A nanobody against a mixed greasy and charged surface on an ABC transporter substrate-binding protein

The target is an ABC transporter substrate-binding protein from Gammaproteobacteria, and the chain modelled here may be only one of its domains. Proteins of this family capture a ligand and hand it to a transporter in the membrane. The chemical problem is a surface of two characters: exposed leucine, alanine, phenylalanine and tryptophan side chains invite greasy contacts, while acidic and basic residues sit among them and penalize any charge that is buried without a partner. A binder has to cover the first kind of surface and answer the second. Everything said here about structure or binding is a computed prediction, and nothing has been measured.

Target sequence: DAGQRLSTRFREGMRRLAERYRRDKPLKVFYQVWDRPLYTIGGRQVISDALRVCGAENLFGDLPQPAPQVSVEAVLARDPAVIVAGSHAQLELWRQWPALAATRRGQLYRIEDKNLERPSFAMLAATEKLCRSLAGAR

Starting nanobody sequence: EVQLQESGGGLVQAGGSLRLSCAASGSSSSFPLMGWYRQAPGKQREVVAVILSSDRRLYVDSVKGRFTISRDNAKNTVYLQMNSLKPEDTAVYYCNVLSASALSGPEWGKGTLVTVSS

A model of the two together, with the target as the first chain:
Amino acid sequence: DAGQRLSTRFREGMRRLAERYRRDKPLKVFYQVWDRPLYTIGGRQVISDALRVCGAENLFGDLPQPAPQVSVEAVLARDPAVIVAGSHAQLELWRQWPALAATRRGQLYRIEDKNLERPSFAMLAATEKLCRSLAGAR
Amino acid sequence: EVQLQESGGGLVQAGGSLRLSCAASGSSSSFPLMGWYRQAPGKQREVVAVILSSDRRLYVDSVKGRFTISRDNAKNTVYLQMNSLKPEDTAVYYCNVLSASALSGPEWGKGTLVTVSS
């Protein structure tokens, strides 16, 4: 069955990425969907799965909503190692906090890939691209 | 519900110092973040500094080197030591706290006025 073979290849591909990008301590990532108001992804969103495969962890993975609104203070309190947004403009607000771990280490990344937002075979390639983007972060 | 008590504001000459304090009490005993903001006449409220429960301190560039934030976790109290004060520092200073259960925003104090005369 072509559908079962494609599903098997997807699962195997994701497993290989998880092994390749495994970390002793998960990289704490704030995934910023929008800046005014500040939105992120919850733990059940498929992007959270992609982060996990890349040795990372959704900063707000404890939230059940798909796109919860959070405050700047909530992000500061959780002190992410990496912040990801779809544009450089959306990342500018974090530069005013030079002691924030993500800012101090220059780990404010522009990553835009619509294939991370839906479960599909294209998500495997998008996940690998995400993993490469995060690979040098500490 | 969290209640905030600010103190330490007042009138001071330029070049002088003030120490603000803000005690948090109420139903929450844990505050991952405490902070100080200020609002000058006719301006929007702006962040000054925040301090995490781990004692990590985050400042905006405009106050770094002059202001020091600190906290006493046993008293749930946050402090702002303000040195080398300038007339431009004149504002109502607000403390805030983020309780562990709140994600949408912090709780705010009523504010304390700091006036810096030249």
């Amino acid at each position: 069955d072509a559908g079962q073979r494609l599903s098997t290849r997807f699962r195997e591909g994701m497993r290989r990425l998880a092994e390749r990008y495994r970390r002793d301590k998960p990289l704490k990532v704030f995934y910023q969907v929008w800046d005014r108001p500040l939105y992120t992804i919850g733990g059940r969103q498929v992007i959270s799965d992609a982060l996990r495969v890349c040795g990372a962890e959704n900063l707000f993975g404890d939230l059940p909503q798909p796109a919860p609104q959070v405050s700047v203070e909530a992000v500061l309190a959780r002190d992410p190692a990496v912040i990801v947004a779809g544009s450089h403009a959306q990342l500018e607000l974090w530069r005013q906090w030079p002691a924030l771990a993500a800012t101090r280490r220059g780990q404010l990344y522009r990553i835009e890939d619509k294939n991370l937002e839906r479960p599909s075979f294209a998500m495997l390639a998008a996940t690998e691209k995400l993993c490469r983007s995060l690979a040098g972060a500490r | 519900e969290v209640q905030l008590q600010e103190s330490g504001g007042g009138l001071v000459q330029a070049g002088g110092s003030l120490r603000l304090s803000c005690a948090a009490s109420g139903s929450s005993s844990s505050f991952p973040l405490m902070g100080w903001y200020r609002q000058a006449p006719g301006k929007q409220r702006e962040v000054v500094a925040v301090i995490l429960s781990s004692d990590r301190r985050l400042y905006v560039d405009s106050v770094k080197g002059r202001f020091t934030i600190s906290r006493d976790n046993a008293k749930n109290t946050v402090y702002l030591q303000m040195n080398s004060l300038k007339p431009e520092d004149t504002a109502v200073y607000y403390c805030n706290v983020l309780s562990a259960s709140a994600l949408s925003g912090p709780e705010w104090g009523k504010g304390t006025l700091v006036t810096v005369s030249s």

Numbers run sequentially along each chain, so the nanobody's do not follow an antibody numbering scheme. In the starting model, binder Leu33 in CDR1 lies against target Glu73, Leu76 and Ala77. Framework residue Tyr37 hydrogen-bonds to target Glu73, while Val47 and Val50 cover target Trp97. In CDR2, binder Arg56 forms a salt bridge with target Asp79 and Leu58 rests on target Trp97 and Ala99. In CDR3, binder Leu98 meets target Glu73 and Ala74, Leu103 meets target Leu63 and pairs through its backbone with target Ser71, and Pro106 sits on target Glu73. This is the first current lead.

The first candidate carries S104E, in CDR3. Binder Ser104 makes only slight contact with target Ser71. The edit is computed to be neutral, and the current lead stays. Glu104 grazes target Gln69 as well as Ser71, but the longer, charged side chain finds no firm partner, which probably explains why so little changes.

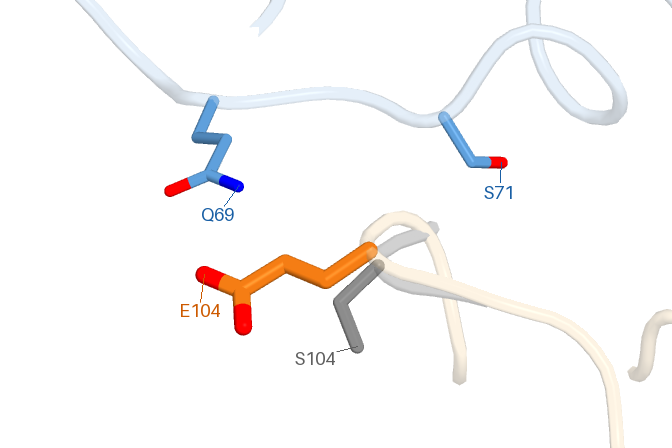
Close-up of S104E, with the old side chain in gray, the new one in orange, and target residues Gln69 and Ser71 in blue. Throughout, dashed lines are the polar contacts of just the one model drawn; the description keeps to bonds found in a majority of the models.

The next candidate combines S104E with G105K. In the lead, binder Ser104 and Gly105 both touch target Ser71 only lightly. Together the edits are again computed to be neutral, and neither is kept. Glu104 now rests on target Gln69, Lys105 still only skims Ser71, and neighboring Leu103 exchanges target Leu63 for Ala74. The gains and losses plausibly offset each other.

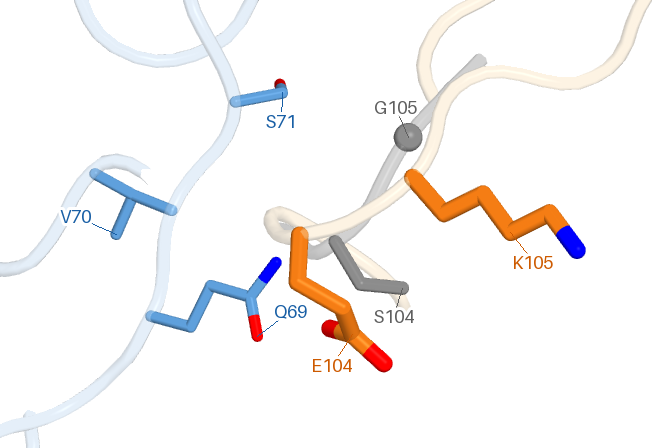
Close-up of S104E and G105K beside target residues Gln69, Val70 and Ser71.

In CDR1, L33H replaces the leucine that lies against target Glu73, Leu76 and Ala77. This single edit is computed to be strongly unfavorable, and Leu33 remains. The model gives His33 no reliable placement, so its contacts cannot be read. A likely reason is polarity: an imidazole ring is a poorer match than leucine for the greasy side chains of Leu76 and Ala77.

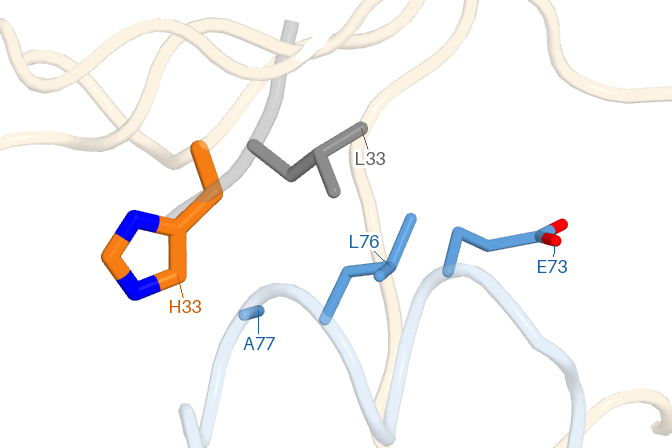
Close-up of L33H with target residues Glu73, Leu76 and Ala77.

Another candidate pairs S104E with P106T. Binder Ser104 has its faint contact with target Ser71, and Pro106 sits on target Glu73. The pair is computed to be unfavorable, so the lead is unchanged. Yet Glu104 settles on target Gln69 and Thr106 stays against Glu73, just as proline did. These contacts do not explain the decline, and the two edits cannot be separated here.

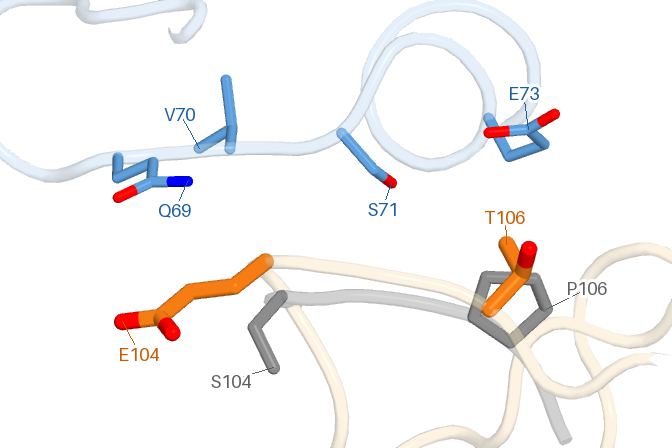
Close-up of S104E and P106T near target residues Gln69, Val70, Ser71 and Glu73.

R56N and L98K come together in the following candidate. Binder Arg56 forms the salt bridge with target Asp79, and its side chain also hydrogen-bonds to the backbone of target Ala99, although it lies close to the like-charged Arg104. Binder Leu98 packs against target Glu73 and Ala74. The combination is computed to be strongly unfavorable and is dropped. Neither new side chain has a trustworthy position. Asparagine carries no charge to pair with Asp79, which may contribute, but the share owed to L98K is unknown.

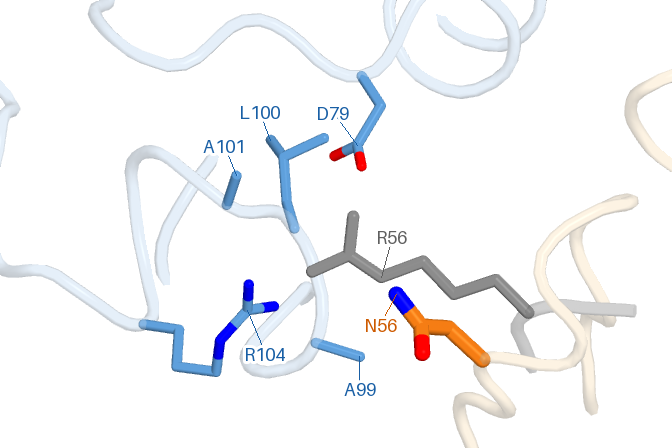
Close-up of R56N with target residues Asp79, Ala99, Leu100, Ala101 and Arg104.

L52Y and Y59R then alter two CDR2 positions at the edge of the contact. Binder Leu52 lightly touches target Leu76 and Ala77, and Tyr59 lightly touches target Gln96 and Pro98. Here too the result is computed to be strongly unfavorable, leaving the lead as it was. No dependable pose emerges for either replacement. Tyrosine's extra bulk at position 52 may be hard to accommodate, though Y59R could equally be responsible.

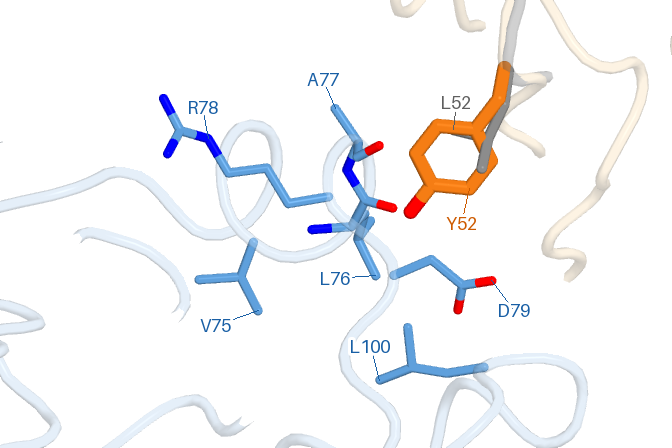
Close-up of L52Y, with the variant laid onto the earlier design's pose, showing target residues Val75, Leu76, Ala77, Arg78, Asp79 and Leu100.

R56K returns to the binder arginine that pairs with target Asp79 and hydrogen-bonds to the backbone of Ala99. On its own, this edit is computed to be favorable, and Lys56 is carried forward in a new current lead. The lysine keeps the salt bridge, the hydrogen bond and the nearby like charge of target Arg104, while also packing against Asp79 and Ala99. Retaining the positive charge while gaining packing is a reasonable explanation.

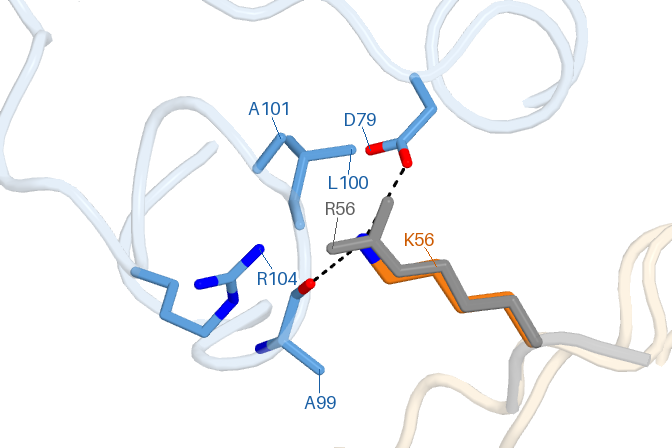
Close-up of R56K with target residues Asp79, Ala99, Leu100, Ala101 and Arg104.

On that lead, G105K and P106T are introduced together. Binder Gly105 barely reaches target Ser71, and Pro106 lies on target Glu73. The pair is computed to be favorable, so Lys105 and Thr106 join Lys56 in the current lead. Their own contacts hardly change: Lys105 still brushes Ser71 and Thr106 still covers Glu73. Nearby, binder Leu103 gains target Ala74 while Leu98 gives up Glu73. The contacts do not show where the benefit arises, or which edit supplies it.

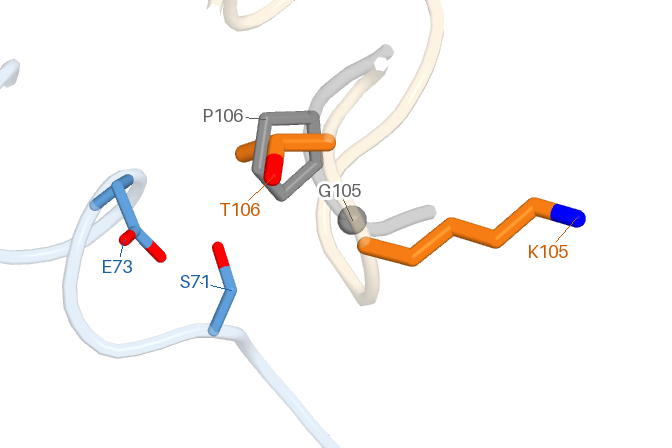
Close-up of P106T and G105K with target residues Ser71 and Glu73.

L52Y appears again, now with L58A. In the current lead, binder Leu52 packs on target Leu76 and Ala77, and Leu58 covers target Leu76, Trp97 and Ala99. This candidate is computed to be strongly unfavorable, and both leucines stay. The model cannot place either new residue with confidence. Alanine is too short to replace much of leucine's greasy surface, a likely part of the loss, but L52Y is present as well.

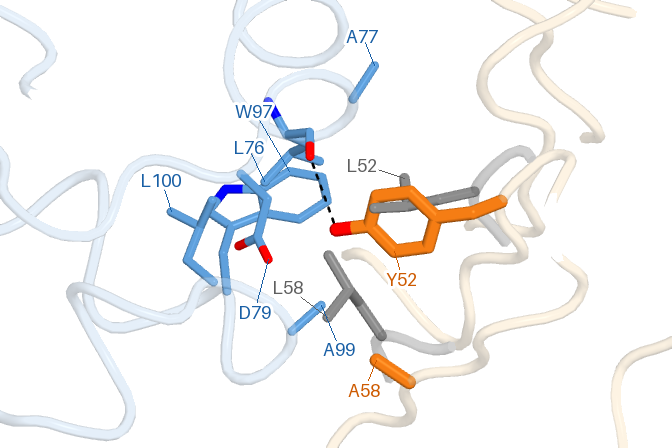
Close-up of L52Y and L58A with target residues Leu76, Ala77, Asp79, Trp97, Ala99 and Leu100.

D55G and T106P form the next pair. Binder Asp55 has no steady contact with the target, whereas Thr106 rests on target Glu73. Together they are computed to be unfavorable, and the lead keeps Asp55 and Thr106. Pro106 still sits on Glu73, and binder Leu98 even recovers its contact there. The contacts therefore leave the drop unexplained, and it cannot be assigned to one edit.

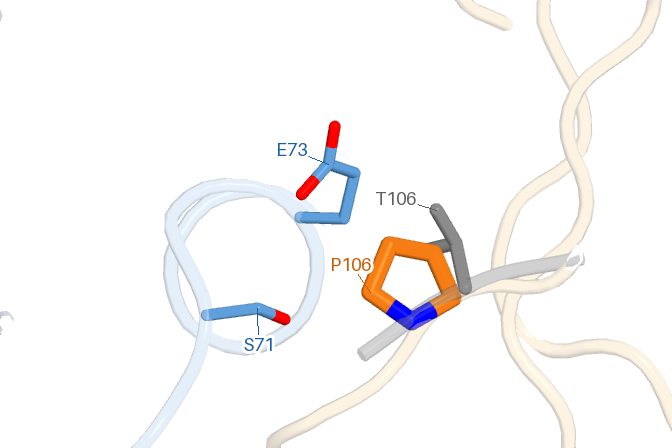
Close-up of T106P with target residues Ser71 and Glu73.

P32L changes a CDR1 proline that only skims target Ala77. Despite that small contact, the edit is computed to be strongly unfavorable, and Pro32 is retained. Leu32 has no reliable pose. Proline restrains the backbone in a way leucine does not, so a less well-held loop is one possible cause.

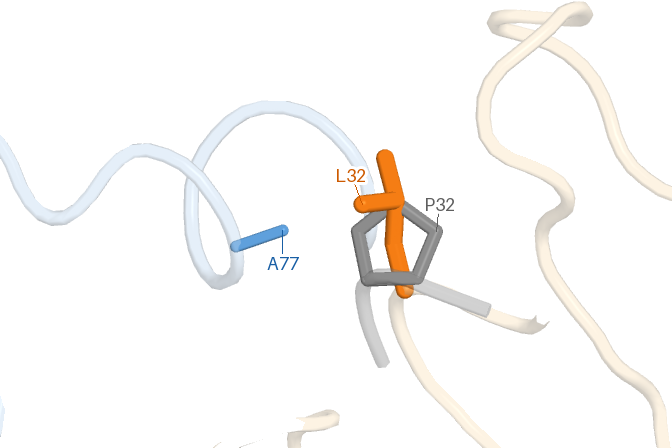
Close-up of P32L beside target residue Ala77.

L52I and L58M make two conservative changes in CDR2, where binder Leu52 packs on target Leu76 and Ala77 and Leu58 on Leu76, Trp97 and Ala99. The combination is computed to be favorable. Ile52 and Met58 therefore enter the current lead, alongside Lys56, Lys105 and Thr106. Ile52 keeps Ala77 but releases Leu76; Met58 keeps Trp97 and Ala99 and exchanges Leu76 for Leu100. Methionine's long, greasy side chain suits that stretch, although the pair does not reveal how much each edit adds.

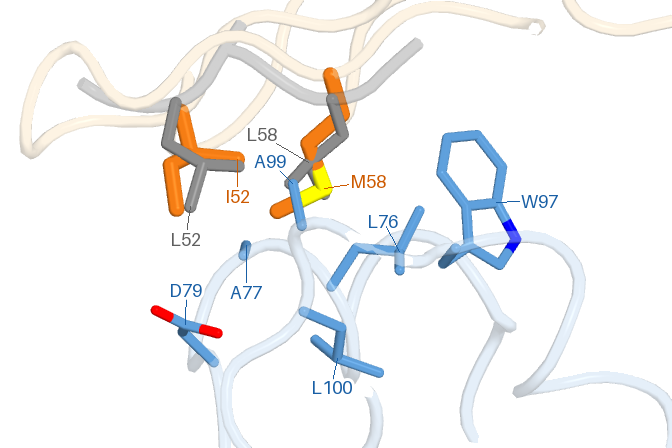
Close-up of L58M and L52I with target residues Leu76, Ala77, Asp79, Trp97, Ala99 and Leu100.

I52L, which restores the earlier leucine, is now joined by L103F. Binder Ile52 packs on target Ala77. Binder Leu103 packs on target Phe60, Leu63 and Ala74, and its backbone makes hydrogen bonds to Ser71. The pair is computed to be neutral, so Ile52 and Leu103 stay. Leu52 holds Ala77, while Phe103 keeps Leu63 and one backbone pairing but loses Phe60, Ala74 and the other hydrogen bond. Binder Ser104 also leaves target Gln69. Why these losses cost nothing overall is not evident from the contacts.

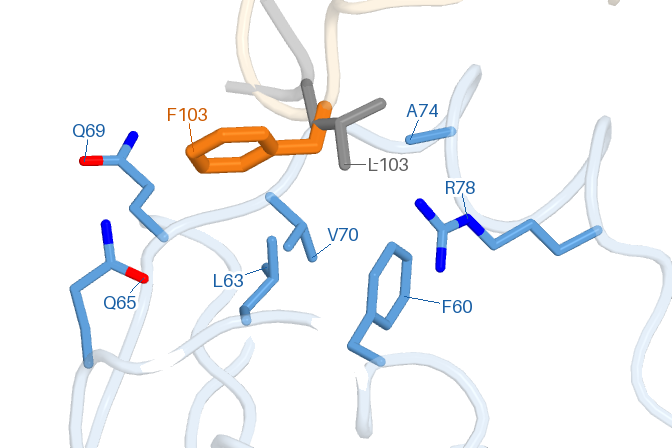
Close-up of L103F with target residues Phe60, Leu63, Gln65, Gln69, Val70, Ala74 and Arg78.

P32I revisits the proline that lightly touches target Ala77. Alone, it is computed to be unfavorable, and proline stays in the lead. Ile32 actually packs more firmly on Ala77, but binder Lys56 loses its packing on target Asp79. As with leucine, the loss of proline's backbone restraint may matter more than the added greasy contact.

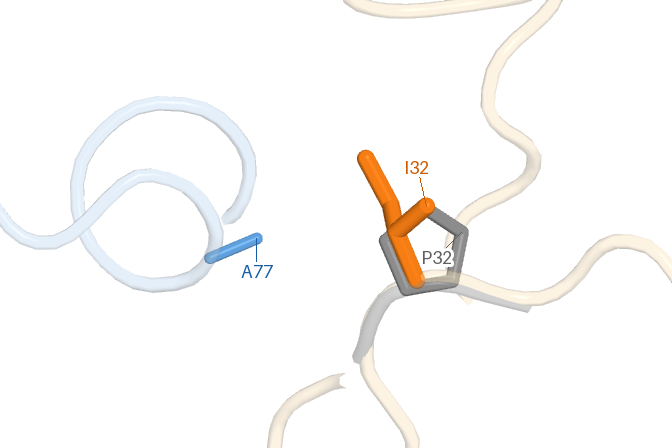
Close-up of P32I beside target residue Ala77.

P32L and S104E are combined in another candidate. In the current lead, binder Pro32 grazes target Ala77 and Ser104 packs on Gln69. The two edits are computed to be strongly unfavorable, and neither is adopted. Leu32 still only grazes Ala77, while Glu104 gives up Gln69 for slight contact with Val70 and Ser71. Elsewhere, binder Val50 gains target Leu76, and Leu98 and Lys105 gain Glu73; Leu33 loses Leu76, Leu103 loses Ala74, and Thr106 loses Glu73. This rearrangement may reflect a shifted fit, but it does not isolate a cause.

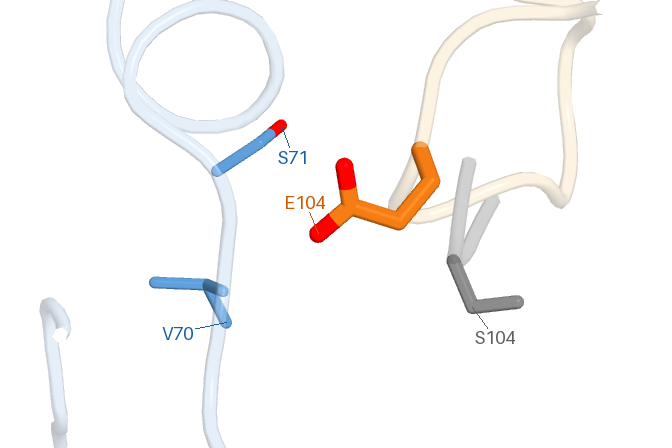
Close-up of S104E, with the old binder laid onto the new pose, showing target residues Val70 and Ser71.

The best design overall carries L52I, R56K, L58M, G105K and P106T, and is predicted to be far better than the starting nanobody.

Best design sequence: EVQLQESGGGLVQAGGSLRLSCAASGSSSSFPLMGWYRQAPGKQREVVAVIISSDKRMYVDSVKGRFTISRDNAKNTVYLQMNSLKPEDTAVYYCNVLSASALSKTEWGKGTLVTVSS

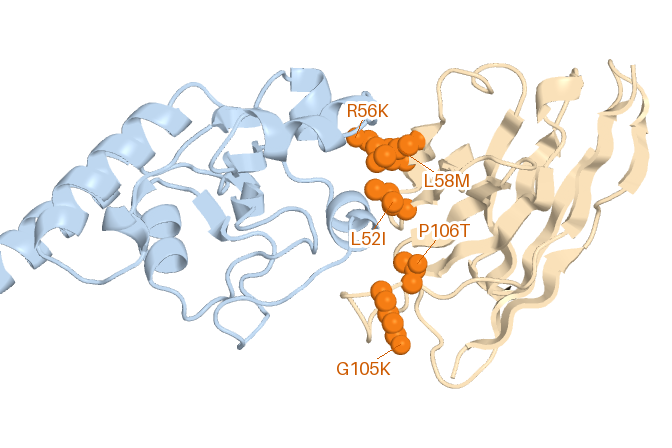
The whole final complex, with the target in pale blue, the binder in pale orange, and the side chains that differ from the start as orange spheres.

The predictions favor a binder that lays greasy side chains over this target's leucine, alanine and tryptophan surface and places one positive charge beside Asp79. At position 56, lysine is preferred to arginine, and removing the charge is best avoided, although asparagine was seen only together with L98K. Position 33 favors leucine over histidine against Leu76 and Ala77. Position 58 wants a long, greasy side chain over Trp97 and Ala99: methionine did well beside L52I, and alanine poorly beside L52Y. Position 52 accepts isoleucine or leucine, while tyrosine fell in both of its pairings. Position 32 is best left as proline, since neither leucine nor isoleucine is tolerated well.

In CDR3, leucine at 103 serves Phe60, Leu63 and Ala74 while its backbone engages Ser71; phenylalanine appears tolerable, on the evidence of one pair. Serine at 104 is a sound default, because glutamate never helped, alone or in combination. Lysine at 105 and threonine at 106 are favored as a pair, with their separate merits unresolved. Tyr37, Val47 and Val50 were never varied, but their modelled contacts with Glu73 and Trp97 argue for keeping them. The chief things to avoid are polar replacements in the greasy center, loss of the charge facing Asp79, and changes to the CDR1 proline, even where it seems to touch very little.